# Editing a nanobody against L-iditol 2-dehydrogenase

The target is L-iditol 2-dehydrogenase from Pseudomonadota.

Target sequence: MKLKHKVAIVTGAAGGIGLAVARRYLAEGARCLLVDLRLSPELQALAGGPDADNTALLAADIGKRDDIEHIVRAATERFGRVDILYNNAALFDLAPLLEASWDSYERLFAVNVKGMFFLMQVAARQMAAQGEGGKIINLSSQAGRRGEALVAHYCASKAAVISYTQSAALALAPHGINVNAIAPGVVDTPMWDQVDAQFARYEGLGPGEKKRRVGAAVPLGRMGRPEDLCGAAVFLASADADYITAQTLNVDGGNWMS

Starting nanobody, numbered sequentially along the chain: QVQLVESGGGLVQAGGSLRLSCAASGRTSGVDEYGWFRQAQGKEREFVATISVSDGSTYYTNSVKGRFTISRDDATNTVYLQMNSLKPEDTAIYYCAAIVVRRFPGGRARLILYYWGQGTQVTVSS

Folding the sequences together gives this model.
């Protein structure tokens, strides 16, 4: 149990990578506040499962300032402290560059950038007040490392996550707080229902076709599964990562080298 | 702080009936809803029915509508699940739940706290 007695906040926890990480953090002995806009049946199952005493569920919108403050308050009320933030909540959208909308920008940046940053800030204030260090893991993407013609807002938002990770790491080092990011490649999650449908709309593809093509192109020969991110998520949250900060770790089956 | 003890489970033939009881004690004044959940072997726990403490409104999962009725006796702090026309697929451990919703001033965040009983086995033979 690598995270025994640690208190973790996991956002975007209702499905995909966030849910897999939530399960793995619980299995590693963490107590977890699991946060999402909607509390899925899978989250409810965790609240009634073998780790129920170590699980708390919060319905909250990371795009809203008051909800961000309440996330950290809920963790301290329920578990007494915050040791780990897995900053995973994100939205996706795409459009041709010349049609990329103001509305899409506002939505994506409110969650992927503004919400991510201010949740990190509030969690870091709590960690600094505790005086015992902490671990922050922000979720970027291979999209944060390179642009794509149809994916400008999303790519820019994930690049901003990398930049904020570096700045926060330097600022928080005196407090013993490590700040790192994970950049997943293409991972088979519920988000891909939206991604595949949007690509199909603009590229004239059948259902599932974009997803299949993208998976076949991965050097390891398949899309990632949410569980493929869990090892990195545990490592960066653990004492084994005490000398690692300001880094973005690619977990992408070889899709992007940086 | 709220404590829940289920009873009334057992073995019953398909088409039969059972009534489950859940005695609530301890810190009951803050409970927003009571409910029944069930867990079949090898499956995740799933919602069956809830009843609101404030107005008595009820909600049911689709597979039990018309067959199951949730009710509550305020005087005894006891929650019931009347299960009629039982089917083999209703076989599960049934858990009583107390659901507490904590709201935070100034926002819409909702912390959902589940308090569970020990469960009672219901087995429906074909």
């Amino acid at each position: 149990m690598k995270l025994k007695h640690k208190v973790a906040i996991v956002t975007g926890a209702a499905g995909g990578i966030g849910l897999a990480v939530a399960r793995r953090y619980l299995a590693e002995g963490a107590r977890c506040l699991l946060v999402d806009l909607r509390l899925s049946p899978e989250l409810q199952a965790l609240a009634g499962g073998p780790d129920a005493d170590n699980t708390a569920l919060l319905a909250a919108d990371i795009g809203k300032r008051d909800d961000i403050e309440h996330i950290v308050r809920a963790a301290t009320e329920r578990f007494g402290r915050v040791d780990i933030l897995y900053n995973n909540a994100a939205l996706f959208d795409l459009a041709p560059l010349l049609e990329a909308s103001w509305d899409s920008y506002e939505r994506l940046f409110a969650v992927n950038v503004k919400g991510m940053f201010f949740l990190m800030q509030v969690a870091a204030r709590q960690m600094a007040a505790q005086g015992e260090g902490g671990k922050i893991i922000n979720l970027s993407s291979q999209a944060g490392r390179r642009g794509e013609a149809l994916v400008a807002h999303y790519c820019a938002s994930k690049a901003a996550v990398i930049s904020y990770t570096q700045s926060a790491a330097l600022a928080l080092a005196p407090h013993g707080i490590n700040v790192n990011a994970i950049a997943p490649g293409v991972v088979d999650t519920p988000m891909w229902d939206q991604v595949d449908a949007q690509f199909a709309r603009y590229e004239g593809l059948g259902p599932g076709e974009k997803k299949r093509r993208v998976g076949a192109a991965v050097p390891l020969g398949r899309m990632g599964r949410p569980e493929d991110l869990c090892g990195a998520a545990v490592f960066l949250a653990s004492a084994d990562a005490d000398y690692i900060t300001a880094q973005t770790l690619n977990v992408d089956g070889g899709n992007w080298m940086s | 702080q709220v404590q829940l003890v289920e009873s009334g489970g057992g073995l019953v033939q398909a088409g039969g009936s059972l009534r489950l009881s859940c005695a609530a004690s301890g810190r009951t004044s803050g409970v927003d809803e009571y409910g029944w959940f069930r867990q079949a072997q090898g499956k995740e726990r799933e919602f069956v029915a809830t009843i609101s403490v404030s107005d008595g409104s009820t909600y049911y999962t689709n597979s039990v509508k018309g067959r199951f009725t949730i009710s509550r006796d305020d005087a005894t702090n006891t929650v019931y699940l009347q299960m009629n026309s039982l089917k083999p697929e209703d076989t599960a451990i049934y858990y009583c739940a107390a659901i507490v919703v904590r709201r935070f001033p100034g926002g819409r965040a909702r912390l959902i706290l589940y308090y569970w009983g020990q469960g009672t086995q219901v087995t429906v033979s074909s």

All structures and outcomes here are computed predictions, not measurements of binding.

## CDR3 along the target's helix and strand

P105Y+R110L came out far behind the starting design in the prediction. In the nanobody's CDR3 loop, P105 had hydrogen-bonded through its backbone to the target's helical H70, and R110 had paired backbones with target strand residue A59. The variant could not be docked reliably, leaving the cause unclear.

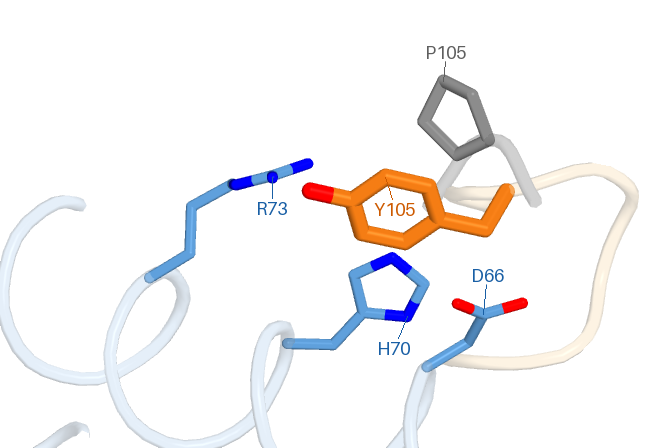
P105Y laid onto the earlier pose near D66, H70 and R73, with the old side chain gray, the new one orange and target residues blue. Only one of the repeated predictions is pictured each time, with dashes for its possible hydrogen bonds; the text follows the consensus of the predictions, so the two can differ.

G106R+R110L+I112L also brought a large predicted loss. Binder G106 had only grazed target D66 and H70, while I112 had touched target L39 and paired backbones with L57. Both strand-pairing positions changed at once, but no dependable pose emerged to show whether that mattered.

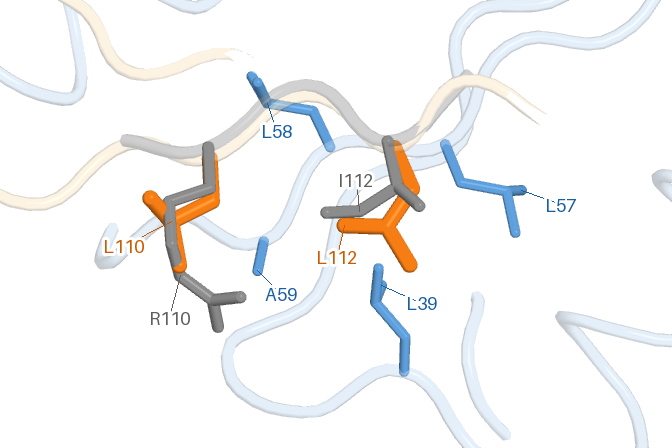
R110L and I112L beside target L39, L57, L58 and A59.

F104S+R108W+L111N was predicted to bind far more weakly. Binder F104 had rested against target H70, R73 and A74, L111 against L58, and R108's backbone had bonded to D67. The new pose was uncertain, though turning hydrophobic contacts polar plausibly hurt.

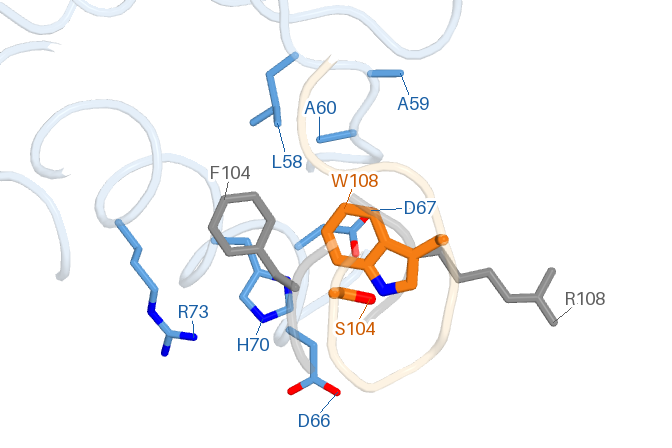
R108W and F104S laid onto the earlier pose near target D67, H70 and R73.

With F104G+I112E, the prediction fell far behind and settled on no pose. Glycine removed the ring beside target H70, and glutamate put a charge where isoleucine had met target L39. Burying charge against leucine is usually costly, but either edit could have been responsible.

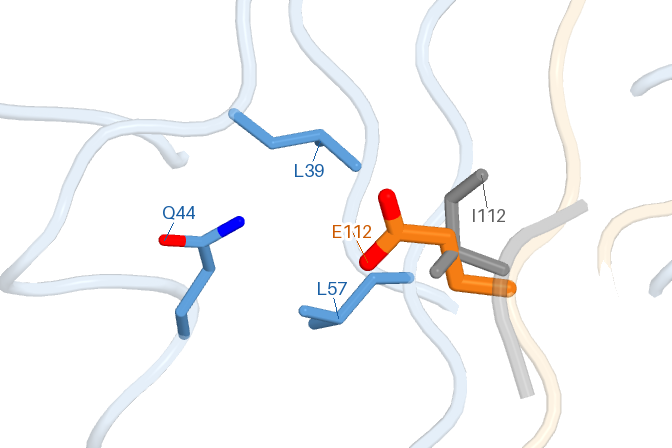
I112E near target L39, Q44 and L57.

G107S+L111F+Y114H was another large predicted loss, without a trustworthy pose. Binder G107 had skimmed target D66, D67 and H70, L111 had met L58, and Y114 had met A47. Extra bulk at 107 or 111 may have fitted poorly. The starting sequence remained the working design.

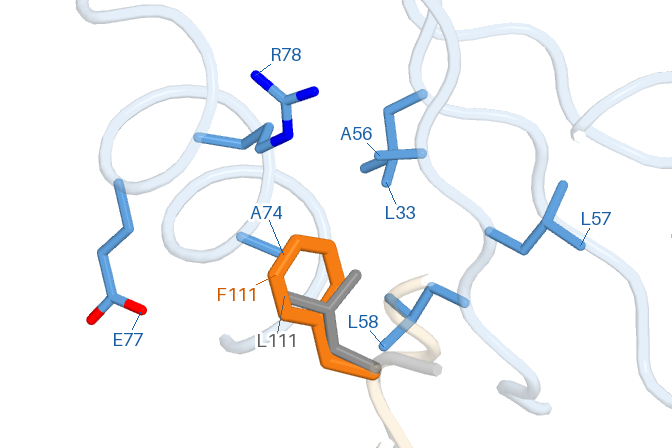
L111F among target L58, A74, E77 and R78.

## The target's D66, D67 and K64

G106R+R110L+Y114I came out ahead in the prediction and became the working design. Binder R106 formed a salt bridge with target D66 and a backbone hydrogen bond to H70, a natural fit for a positive charge beside an acidic helix. L110 kept the backbone pairing with target A59 but lost the packing there. I114 lay against target Q44 instead of A47, and framework F37 gained contact with target Q44 and A45.

G106R and R110L had already appeared in a losing design, so their value seems to have depended on the accompanying edit.

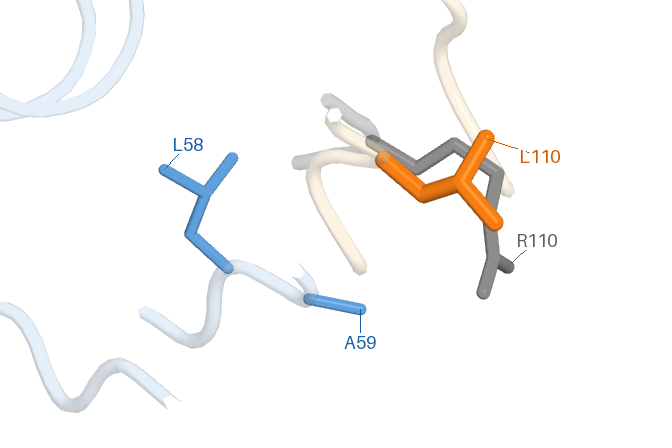
R110L beside target L58 and A59.

R108S+L110R gave a further predicted gain, and both edits were carried forward. Binder S108 kept the backbone bond to target D67 and added hydrogen bonds to K64 and D67. A small hydroxyl can both donate and accept, which may suit this oppositely charged pair. Restoring R110 recovered the packing against target A59, so the credit could not be divided.

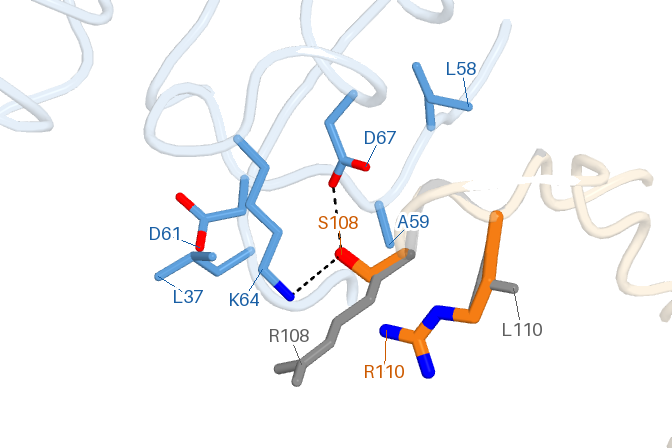
L110R and R108S near target A59, K64 and D67.

Y59K+A109V fell far behind the working design in the prediction. In CDR2, Y59 had touched target P41 and hydrogen-bonded to E42, whereas lysine held no lasting contact. V109 reached target L58 and A60 but lost alanine's backbone bond to D67. Those lost interactions may have outweighed the extra packing.

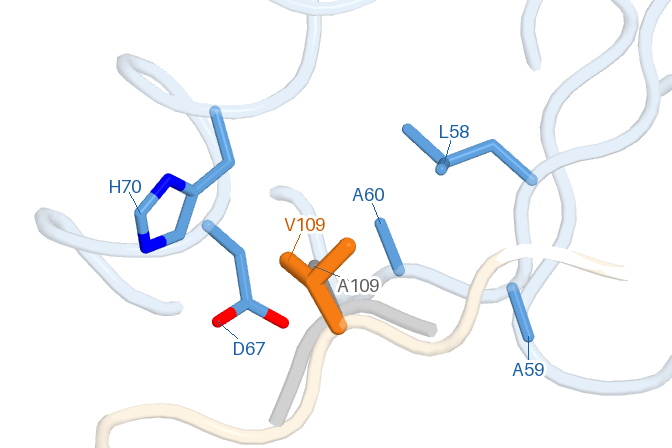
A109V among target L58, A60, D67 and H70.

## Side chains around the target's L57, L58 and H70

F104L+I112L+L113T was predicted to bind more tightly and became the working design. Binder L104 kept contact with target H70 but released L58. L112 held the backbone pairing and the L39 contact while trading target Q44 for L57, a better hydrophobic match that may explain the gain. Position 113 had no stable target contact before or after. Binder P105 regained its backbone bond to H70, although the R106–D66 salt bridge disappeared.

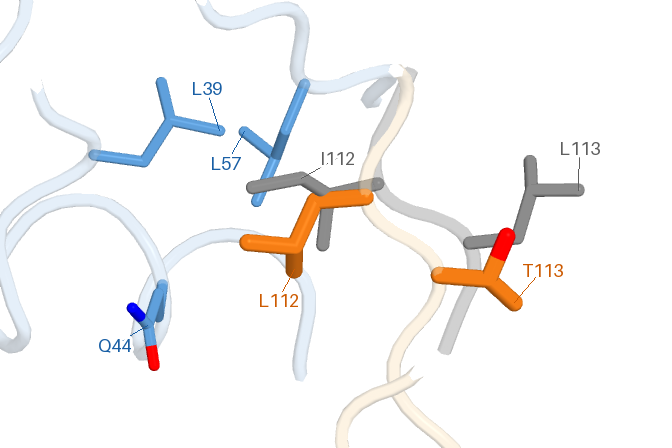
I112L and L113T near target L39, Q44 and L57.

I99V+S108T+A109Y produced a large predicted loss and no reliable pose. Binder I99 had only brushed target Q44, but S108 and A109 had both bonded to D67, with A109 also against H70. Larger side chains may have crowded this close approach to the helix.

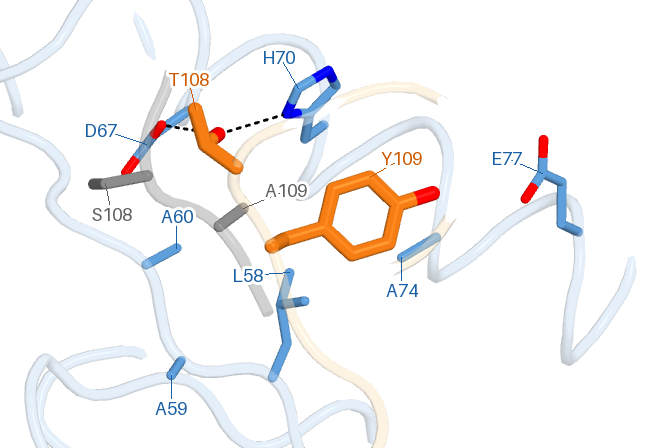
A109Y and S108T near target L58, D67 and H70.

L104G+S108D+L111V came out far behind in the prediction, again with its placement unresolved. The edits shortened the binder side chains that had met target H70 and L58, and put a carboxylate where serine had bonded to target D67. Lost packing and charge repulsion were both plausible causes.

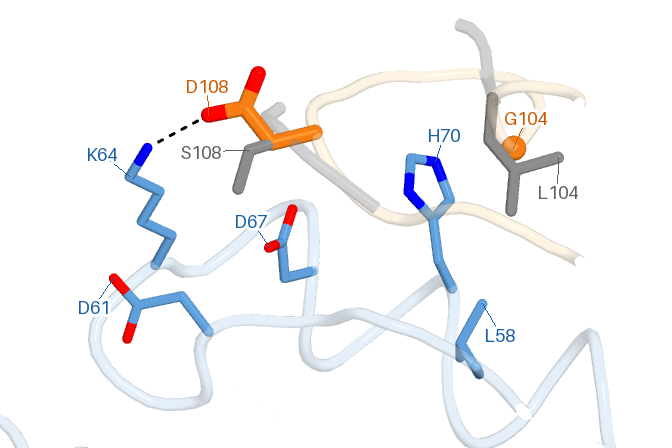
S108D and L104G near target K64, D67 and H70.

For S108P+L111Y, modelled binding was much weaker. Proline, lacking both a hydroxyl and a backbone NH, still touched target D67 but lost serine's hydrogen bonds. Binder Y111 kept target L58 and reached A74, while framework W116 lost its hold on target A47. The larger ring apparently did not make up for these losses.

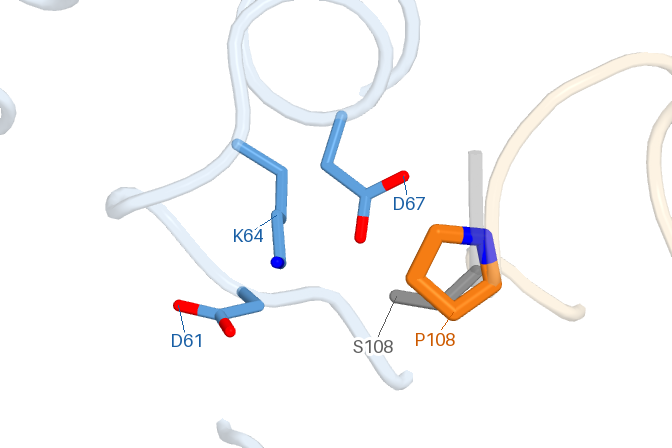
S108P beside target D61, K64 and D67.

I99T+L104F+S108R came out behind in the prediction, by a plain margin. Binder T99 lost the faint contact with target Q44, and R108 kept only the backbone bond to D67. F104 regained target L58 and R102 formed a salt bridge with E77, but the P105–H70 bond and L112–L57 packing vanished. The result was consistent with a preference for serine at 108, without isolating it.

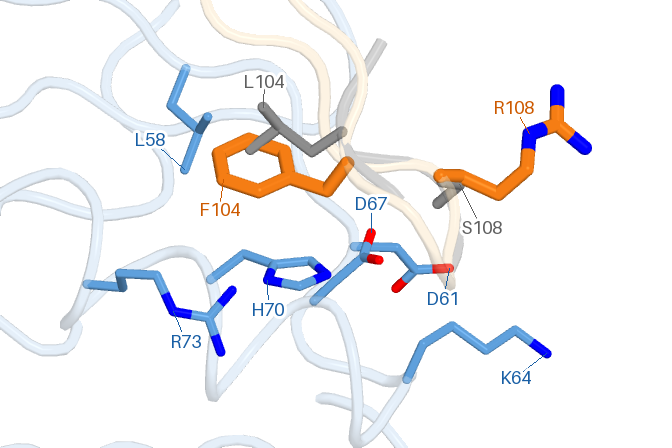
S108R and L104F near target L58, K64, D67 and H70.

L104R+S108A+I114F led to a large predicted loss, with no convincing docked structure. It placed a charge where leucine had met target H70, removed the hydroxyl beside K64 and D67, and enlarged the side chain facing Q44. Any of these might have disturbed the fit.

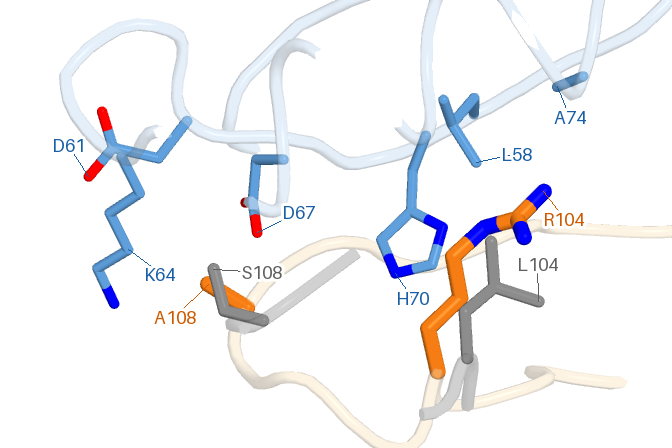
S108A and L104R laid onto the earlier pose near target K64, D67 and H70.

L104F+L112I, which restored both starting residues, was predicted to bind far more weakly. Binder F104 spread across target L58, H70 and R73, and the R106–D66 salt bridge returned. However, I112 lost leucine's packing against target L57, and P105 lost its bond to H70. The contacts alone hardly explained so large a drop, but the comparison supported the leucines as a pair.

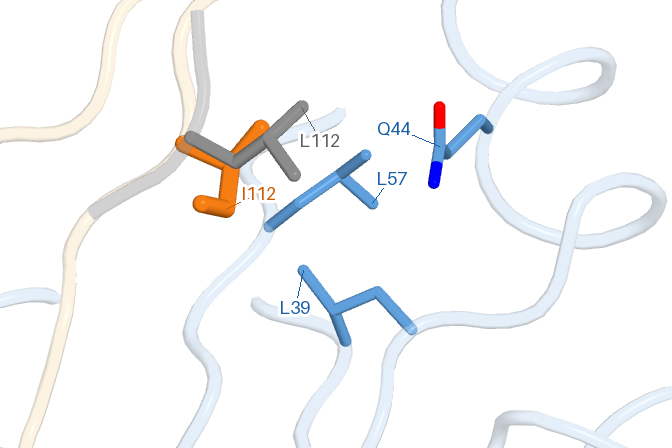
L112I beside target L39, Q44 and L57.

L104S+L112V+I114A finished far behind in the prediction and could not be placed with confidence. Each edit shrank a hydrophobic binder side chain, facing target H70, L39 and L57, and Q44 respectively. Too little packing surface may have remained.

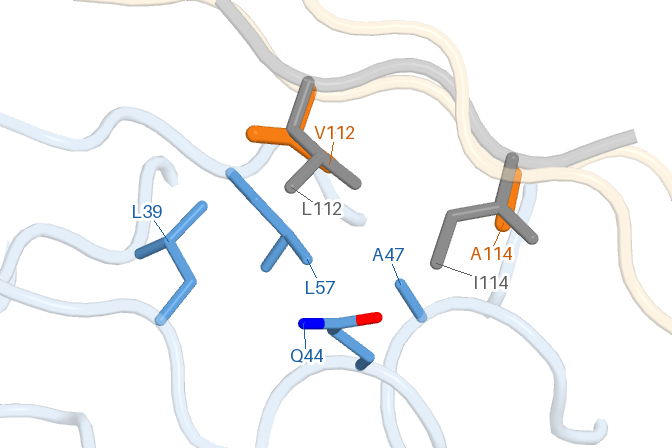
L112V and I114A near target L39, Q44, A47 and L57.

## The whole interface

The best design overall carried F104L+G106R+R108S+I112L+L113T+Y114I. It came out far ahead of the start in the prediction, with a confidently modelled interface.

Final sequence: QVQLVESGGGLVQAGGSLRLSCAASGRTSGVDEYGWFRQAQGKEREFVATISVSDGSTYYTNSVKGRFTISRDDATNTVYLQMNSLKPEDTAIYYCAAIVVRRLPRGSARLLTIYWGQGTQVTVSS

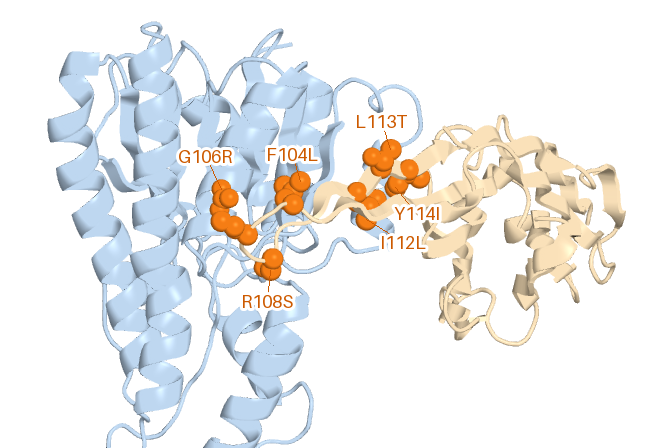
The final complex, with the target pale blue, the binder pale orange and side chains that differ from the start as orange spheres.

The predictions favor a CDR3 that pairs with the target's L57–A59 strand while lying against the D66–H70 helix. Along the strand, they favor binder R110 against A59, L111 against L58, and L112 against L39 and L57. Along the helix, they favor leucine at 104 against H70, arginine at 106 beside D66, a small hydroxyl at 108 between K64 and D67, and a compact alanine at 109. Binder P105, R106, S108 and A109 supply backbone hydrogen bonds there.

Around the target's P41–G48 stretch, the favored design uses a medium-sized hydrophobic I114, supported by framework F37, R45, F47 and W116. Binder E44 forms a salt bridge with target R23.

The predictions argue against added bulk at 109, replacing S108 or L111, tiny or charged residues at 104 and 112, and returning to F104 and I112 together. Because every design combined edits, these preferences apply to combinations, and each single-position rule remains an inference.